Replacements in a minibinder against excinuclease ABC subunit C

The target is excinuclease ABC subunit C from the Parcubacteria group, possibly a single domain of it.

Target sequence: MFSTYILQSDLDGGYYYGYTEQDVASRLLEHNEGKSPYTKKFRPWKIVWYASFVTKKQAQDFEKYLKTPSGHAFSRKRFL

Starting binder: SNFYVEVYQAKGKSITLLDIAAQAIIIAVAHGIPEDDLEELFEAVLNDDEKKAKEALKEIADKIGMSVEDLLKQVKKLLEQLQ

Structure prediction before any mutation:
């Protein structure tokens, strides 16, 4: 399974958009353990949304869309 | 055709046509429809345009080779995962 996911910071309420080939809960633990420089300063994080697909391309392409300005607006409106 | 997708969403929400349209986008992606082919549906949801969302749902159903009724059944299954 290949997942597109969104985290929310408990520190500042900001969102992080990501992709993982791992189980999303395991990826969250890596972020909260400080293994990613982009998320380290705003720990802890929680999962607020994900979708898991059967192909890498599906999840990566959806992540790519959600990271655009239109994708941010869409996800805030319908997923968050 | 068969596909598989799982969805998780922390927020609770009443179910509107626009919520249905958002889940249909996920289903279309899971069937291999490129995001460029879904622009009308994304725009309809962003603009709160229920008429355009209905029209785009029909187009998506045609593209993935199912009836609108069957698409909506699959959307209903995803929405049950979110409750």
């Amino acid at each position: 399974m290949f997942s597109t996911y969104i985290l929310q910071s408990d520190l500042d309420g900001g969102y992080y958009y990501g992709y993982t080939e791992q189980d999303v809960a395991s990826r969250l633990l890596e972020h909260n353990e400080g293994k990613s420089p982009y998320t380290k300063k705003f720990r802890p994080w929680k999962i607020v949304w994900y979708a898991s697909f059967v192909t890498k391309k599906q999840a990566q392409d959806f992540e790519k869309y959600l990271k655009t300005p239109s994708g941010h607006a869409f996800s805030r409106k319908r997923f968050l | 055709s068969n596909f598989y997708v799982e969805v998780y969403q922390a927020k609770g929400k009443s179910i509107t046509l626009l919520d249905i349209a958002a889940q249909a986008i996920i289903i279309a992606v899971a069937h291999g429809i490129p995001e460029d082919d879904l622009e009308e549906l994304f725009e309809a949801v962003l603009n709160d345009d229920e008429k355009k969302a209905k029209e785009a749902l029909k187009e998506i159903a045609d593209k993935i080779g199912m009836s609108v009724e069957d698409l909506l059944k699959q959307v209903k299954k995803l929405l049950e995962q979110l409750q």

Every structure and binding effect described here is predicted by computation, not measured.

(1) If the starting binder is edited by K11A and D48S, it is predicted to bind about as strongly. Ala11, in a loop, still touches target Leu80 but gives up Phe79 and a hydrogen bond to the Leu80 backbone, which binder Lys13 now makes. Ser48 forfeits a salt bridge with target Lys77, while Lys13 no longer sits near the like-charged target Arg78. Losses and gains may cancel. The starting binder remains the incumbent, the best design so far and the parent of the next mutant.

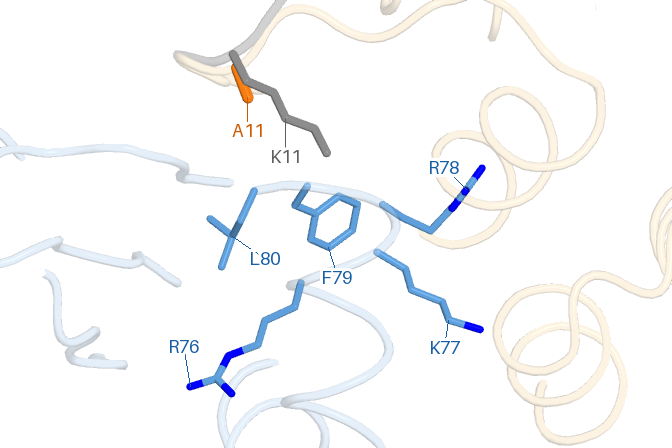
K11A beside target Lys77, Arg78, Phe79 and Leu80, with the old side chain gray, the new one orange and target residues blue. These views use one predicted model apiece and draw its polar contacts as dashes; the text goes by what most predictions agree on, which may be fewer bonds.

(2) Computed for Y8L with K11W: far weaker binding. In the incumbent, strand residue Tyr8 lies against target Ile47, Val48 and Tyr50 and pairs its backbone with Tyr50. The mutant cannot be placed reliably on the target, so its contacts offer no explanation. Losing the broad ring or crowding the loop with tryptophan could each be responsible. The incumbent stays.

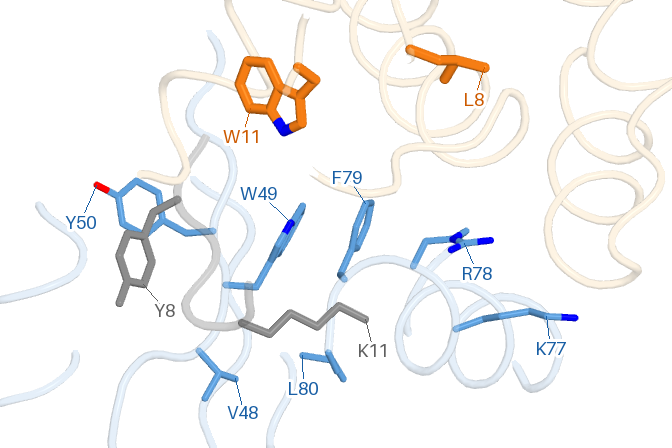
Y8L and K11W overlaid on the incumbent's pose, near target Val48, Tyr50, Phe79 and Leu80.

(3) In the event of F3V and I25V, predicted affinity increases. Binder position 3 has no lasting target contact as either residue. In the first helix, Ile25 meets target Phe74, whereas Val25 meets both Phe74 and Phe62. Binder Val7 also gains target Ala51, and binder Glu35 gains Tyr65. The smaller side chain may let the helix settle closer to the aromatic surface, although its effect is not isolated. This mutant becomes the incumbent.

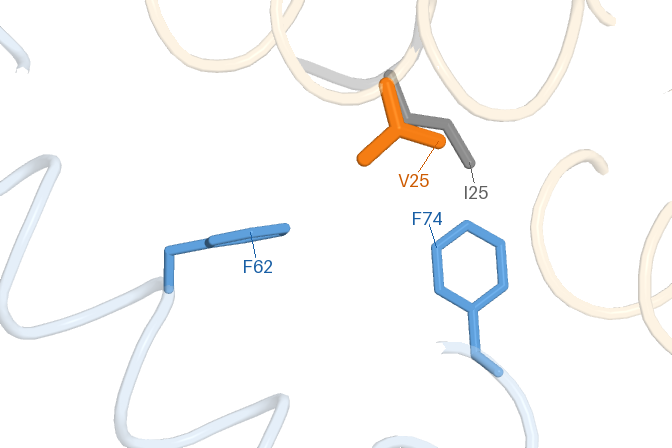
I25V with target Phe62 and Phe74.

(4) The predicted outcome for Y4L with I26V, relative to the incumbent, is a large loss. Loop residue Tyr4 rests on target Met1 and Val54; Leu4 moves to Phe53, which binder Val5 no longer touches. Val26 keeps the contacts of Ile26 with target Phe53 and Phe79, but with one carbon fewer it may fill that space less well. Neither replacement is kept.

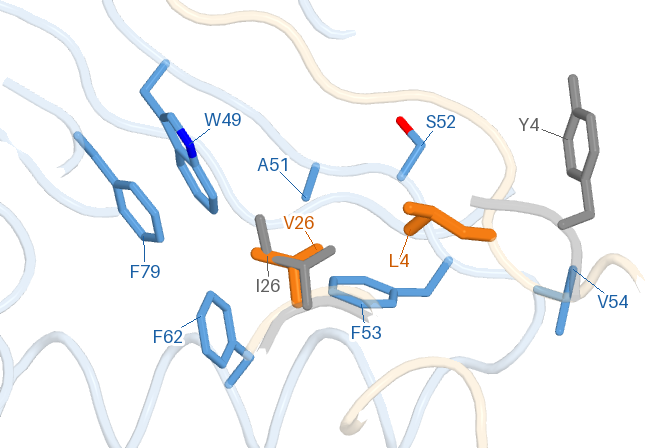
Y4L and I26V near target Phe53, Val54 and Phe79.

(5) Engineered into the incumbent, Y8F, Q9W and V45W greatly loosen modelled binding. Phe8 reproduces the contacts of Tyr8. Trp9, next along the strand, retains target Trp49 and Phe79 and adds a hydrogen bond to the Phe79 backbone. In the second helix, Trp45 keeps target Phe74 and trades packing against Arg78 for a backbone hydrogen bond. These contacts do not explain the loss, though binder Val25 parts from target Phe62, hinting that the added bulk shifts the helices. The mutant is dropped.

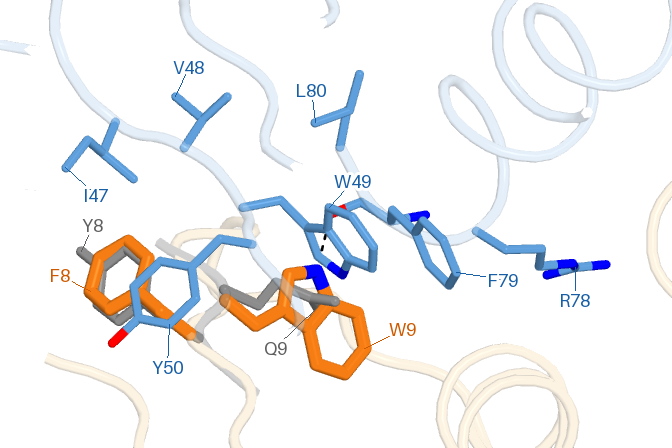
Y8F and Q9W with target Ile47, Val48, Trp49, Tyr50 and Phe79.

(6) If A10V, D19E and F42R were made, binding is expected to be severely compromised. In the incumbent, Ala10 pairs its backbone with target Val48, Asp19 lies near target Arg78, and Phe42 in the second helix sits against target Tyr65 and Phe74. No dependable bound structure emerges. A charged arginine on that aromatic patch is a plausible cause, but the other replacements cannot be cleared. None is retained.

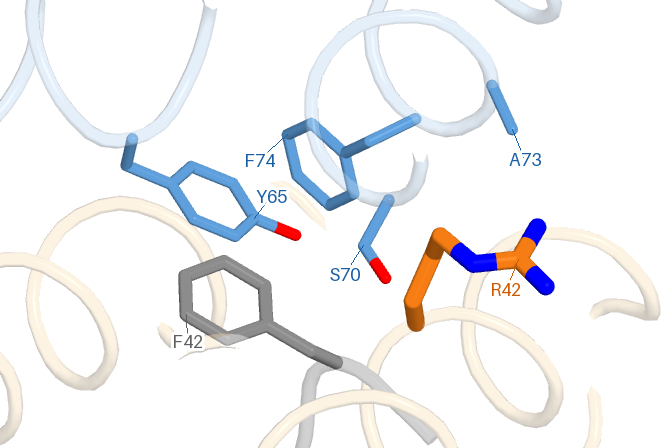
F42R with target Tyr65, Ser70, Ala73 and Phe74.

(7) If the incumbent is edited by Y8H and Q9R, it is predicted to bind much less strongly. His8 holds on to target Tyr50 but loses Ile47 and Val48. Arg9 keeps target Phe79 and hydrogen-bonds to the Arg78 backbone, but leaves Trp49. The binder strand thus covers less hydrophobic surface, which may account for the result. The incumbent stands.

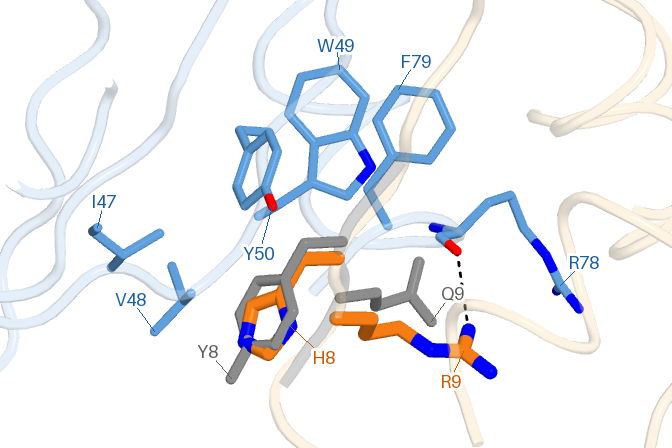
Y8H and Q9R near target Ile47, Val48, Trp49, Tyr50, Arg78 and Phe79.

(8) Computed for E6Q with E35Y: weaker binding. Gln6 preserves the strand's backbone pairing with target Ser52. Tyr35, in the second helix, keeps target Asp61, Phe62 and Tyr65 and removes a like-charge pairing with Asp61, which should help. However, binder Val29 loses its packing and hydrogen bond with target Gln58, and binder Val7 loses Ala51. The ring may nudge its neighbors out of place. Both replacements are discarded.

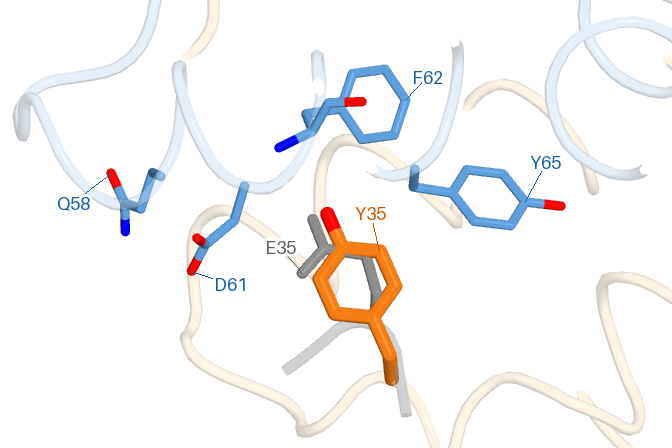
E35Y with target Gln58, Asp61, Phe62 and Tyr65.

(9) In the event of Y8M and L46I, predicted affinity decreases. Met8 reaches the same target residues as Tyr8, and Ile46 adds target Ser70 to the Ala73, Phe74 and Lys77 contacts of Leu46. The losses lie in and around the binder strand: Val5 leaves target Phe53, Val7 leaves Ala51, and Ala10 loses its backbone bond to Val48. Flexible methionine may steady the strand less well than tyrosine. The incumbent is unchanged.

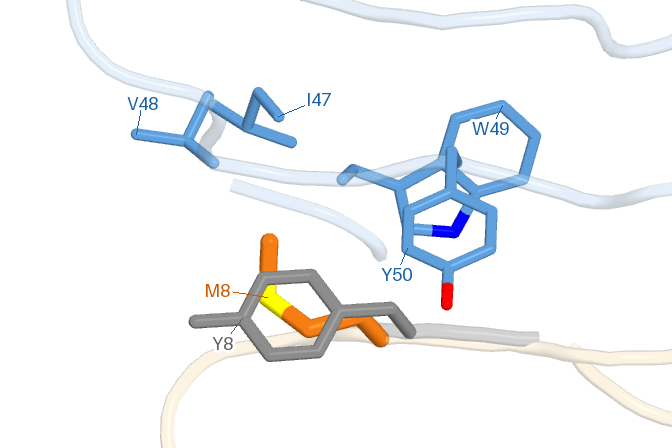
Y8M with target Ile47, Val48, Trp49 and Tyr50.

(10) For Y8L with A30W, the predicted outcome against the incumbent is a large loss. Leu8 makes no persistent target contact, and binder Glu6 loses its backbone bond to target Ser52. Trp30, in the first helix, still touches target Phe53 but exchanges the Gln58 hydrogen bond of Ala30 for one to the Ser52 backbone. Tryptophan may be prying the paired strands apart, though Y8L also featured in mutant 2. This mutant is set aside.

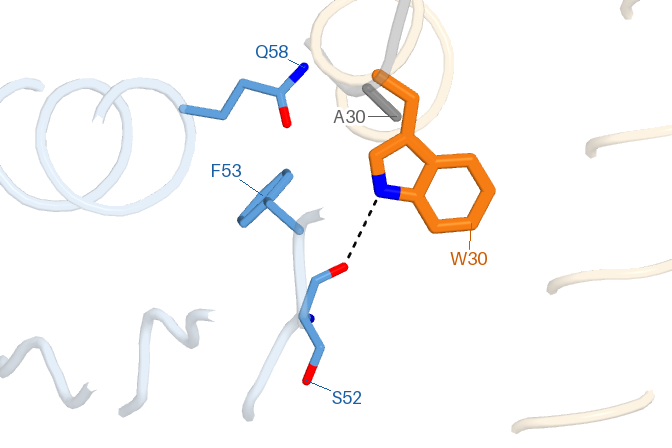
A30W with target Ser52, Phe53 and Gln58.

(11) Introduced into the incumbent, I26K and E35S sharply loosen predicted binding. Binder Ile26 normally contacts target Phe53 and Phe79, and Glu35 lies along target Asp61, Phe62 and Tyr65. The mutant's position on the target is uncertain. Burying lysine among aromatic rings is probably costly, and serine offers little surface for packing. Neither is carried forward.

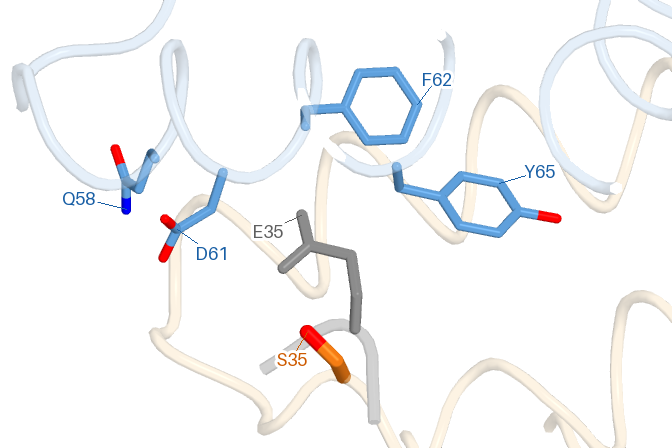
E35S overlaid on the incumbent's pose, with target Gln58, Asp61, Phe62 and Tyr65.

(12) If E40G and V45L were made, binding is expected to improve. Both lie in the second helix, where position 40 has no regular target contact before or after. Leu45 keeps target Phe74 and replaces the packing of Val45 against Arg78 with a backbone hydrogen bond. Trp45 did the same in mutant 5, so that bond alone is an insufficient explanation. Leucine may offer a better size, and it favors helices more than valine does. The mutant is the new incumbent.

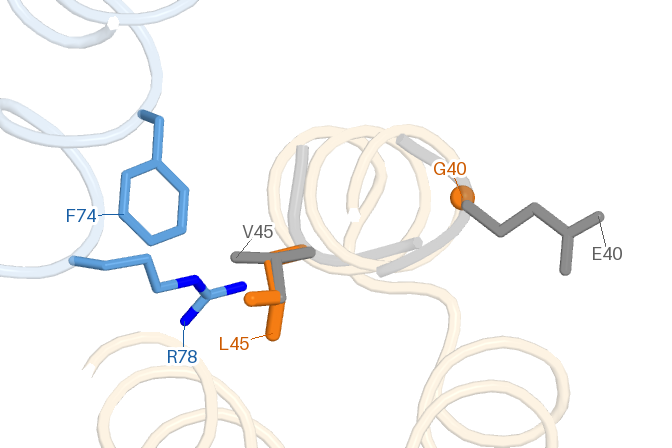
V45L and E40G, with target Phe74 and Arg78.

(13) If the incumbent is edited by A22M and A30K, it is predicted to bind far less strongly. Both alanines face the target from the first helix, Ala22 against Arg78 and Ala30 against Phe53 and Gln58. No trustworthy complex is obtained. These sites may lack room for long side chains, consistent with the result for Trp30. The alanines stay.

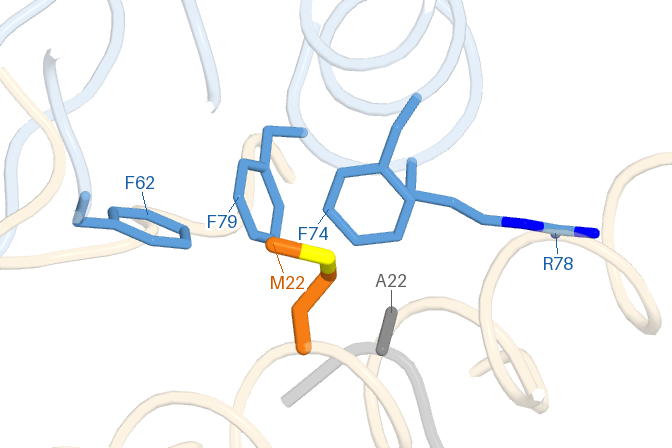
A22M overlaid on the incumbent's pose, near target Phe62, Phe74, Arg78 and Phe79.

(14) Computed for F42I with L45K: much weaker binding. In the incumbent, Phe42 and Leu45 both cover target Phe74, and Phe42 also reaches Tyr65. The mutant has no well-defined binding mode. Removing a ring while bringing a positive charge near target Arg78 would plausibly spoil this patch. The incumbent is retained.

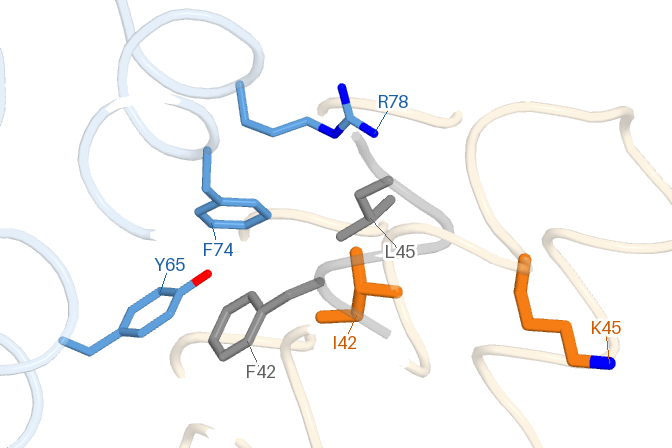
F42I and L45K with target Tyr65, Phe74 and Arg78.

(15) In the event of E6D, K11N and D19N, predicted affinity increases. Asp6 maintains the backbone pairing with target Ser52. Asn11 only grazes target Phe79 and Leu80, but binder Lys13 now meets Phe79 and hydrogen-bonds to the Leu80 backbone. In the first helix, Asp19 has by now little contact with target Arg78, whereas Asn19 hydrogen-bonds to it, and binder Ala22 gains target Phe74. A better fit around the target's C-terminus may explain the gain. All three replacements enter the incumbent.

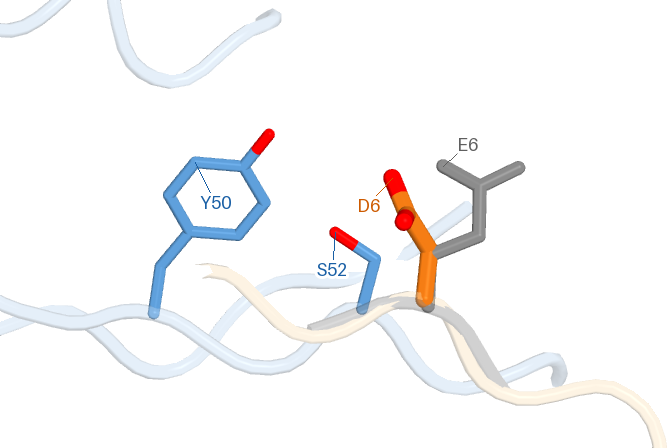
E6D with target Tyr50 and Ser52.

(16) Compared with the incumbent, the predicted outcome for V5I with F42V is a large loss. Loop residue Val5 rests against target Phe53, whereas Ile5 merely brushes Ser52. Val42 keeps target Phe74 but no longer reaches Tyr65, and binder Glu35 loses Asp61 and its hydrogen bond to the Phe62 backbone. The ring at position 42 may help seat the second helix. The mutant is not adopted.

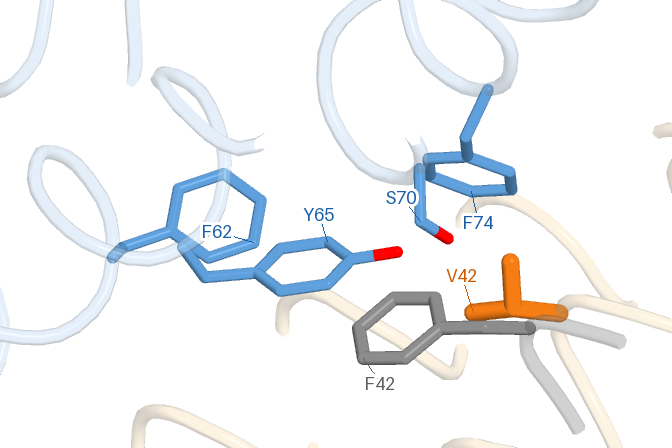
F42V with target Phe62, Tyr65, Ser70 and Phe74.

(17) Engineered into the incumbent, Y4H and D6E roughly preserve predicted binding. Binder Tyr4 touches target Met1, while His4 has only glancing contacts with Met1, Ser52 and Val54. Glu6 keeps the backbone bond to target Ser52 and picks up Met1, perhaps compensating. That bond does not involve the side chain, which may be why either acid serves. The incumbent stays.

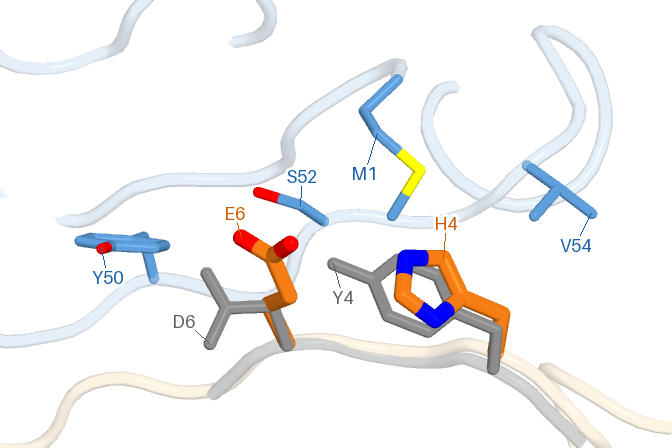
Y4H and D6E with target Met1, Tyr50, Ser52 and Val54.

(18) If Q9V and Q23L were made, binding is expected to be badly compromised. Binder Gln9 spans target Trp49 and Phe79, but the shorter Val9 reaches only Trp49. In the first helix, Leu23 loses the faint contacts of Gln23 with target Arg78 and Phe79, and binder Ala22 and Val25 both leave target Phe74. The helix appears to lift from the aromatic surface. Neither replacement is kept.

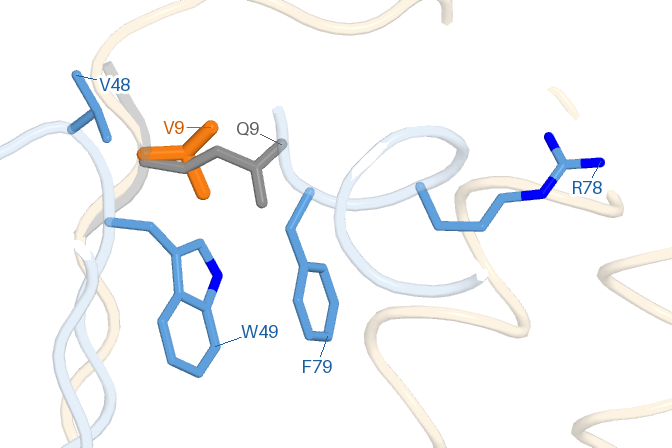
Q9V with target Val48, Trp49, Arg78 and Phe79.

The best design overall is mutant 15, which carries F3V, E6D, K11N, D19N, I25V, E40G and V45L. It is predicted to bind far more strongly than the starting binder, with a confidently modelled interface.

Final binder: SNVYVDVYQANGKSITLLNIAAQAVIIAVAHGIPEDDLEGLFEALLNDDEKKAKEALKEIADKIGMSVEDLLKQVKKLLEQLQ

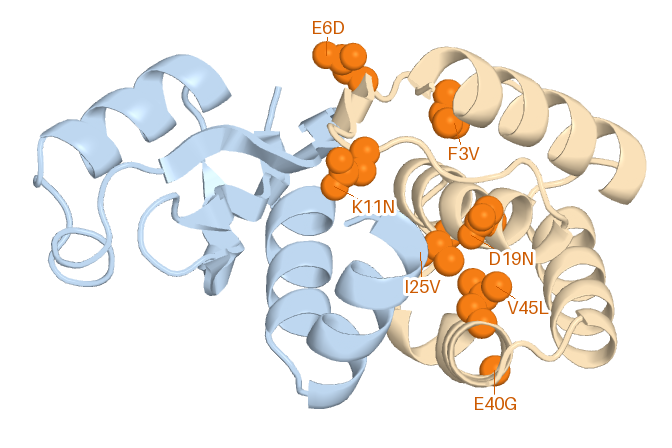
The final complex, with the target pale blue, the binder pale orange and side chains that differ from the start as orange spheres.

The predictions favor a binder that pairs a strand with the target and covers its aromatic surface with two helices, although every mutant combines replacements, so individual preferences are inferences. Binder positions 6, 8 and 10 supply backbone hydrogen bonds to target Ser52, Tyr50 and Val48. Position 8 fares best as tyrosine, and position 9 as glutamine bridging target Trp49 and Phe79.

Against target Phe53, Phe62, Tyr65, Phe74 and Phe79, the favored binder side chains are hydrophobic and closely sized: Val5, Val25, Ile26, Val29, Phe42, Leu45 and Leu46, with small alanines at 22 and 30. At the rim, binder Asn19 and Asp48 provide polar partners for target Arg78 and Lys77, and Glu35 is worth keeping despite nearby target Asp61. Binder positions 4, 6 and 11 tolerate some variation. The predictions disfavor positive charges at binder positions 26, 30, 42 and 45, bulky residues in place of alanines 22 and 30, and replacement of Tyr8, Gln9 or Phe42.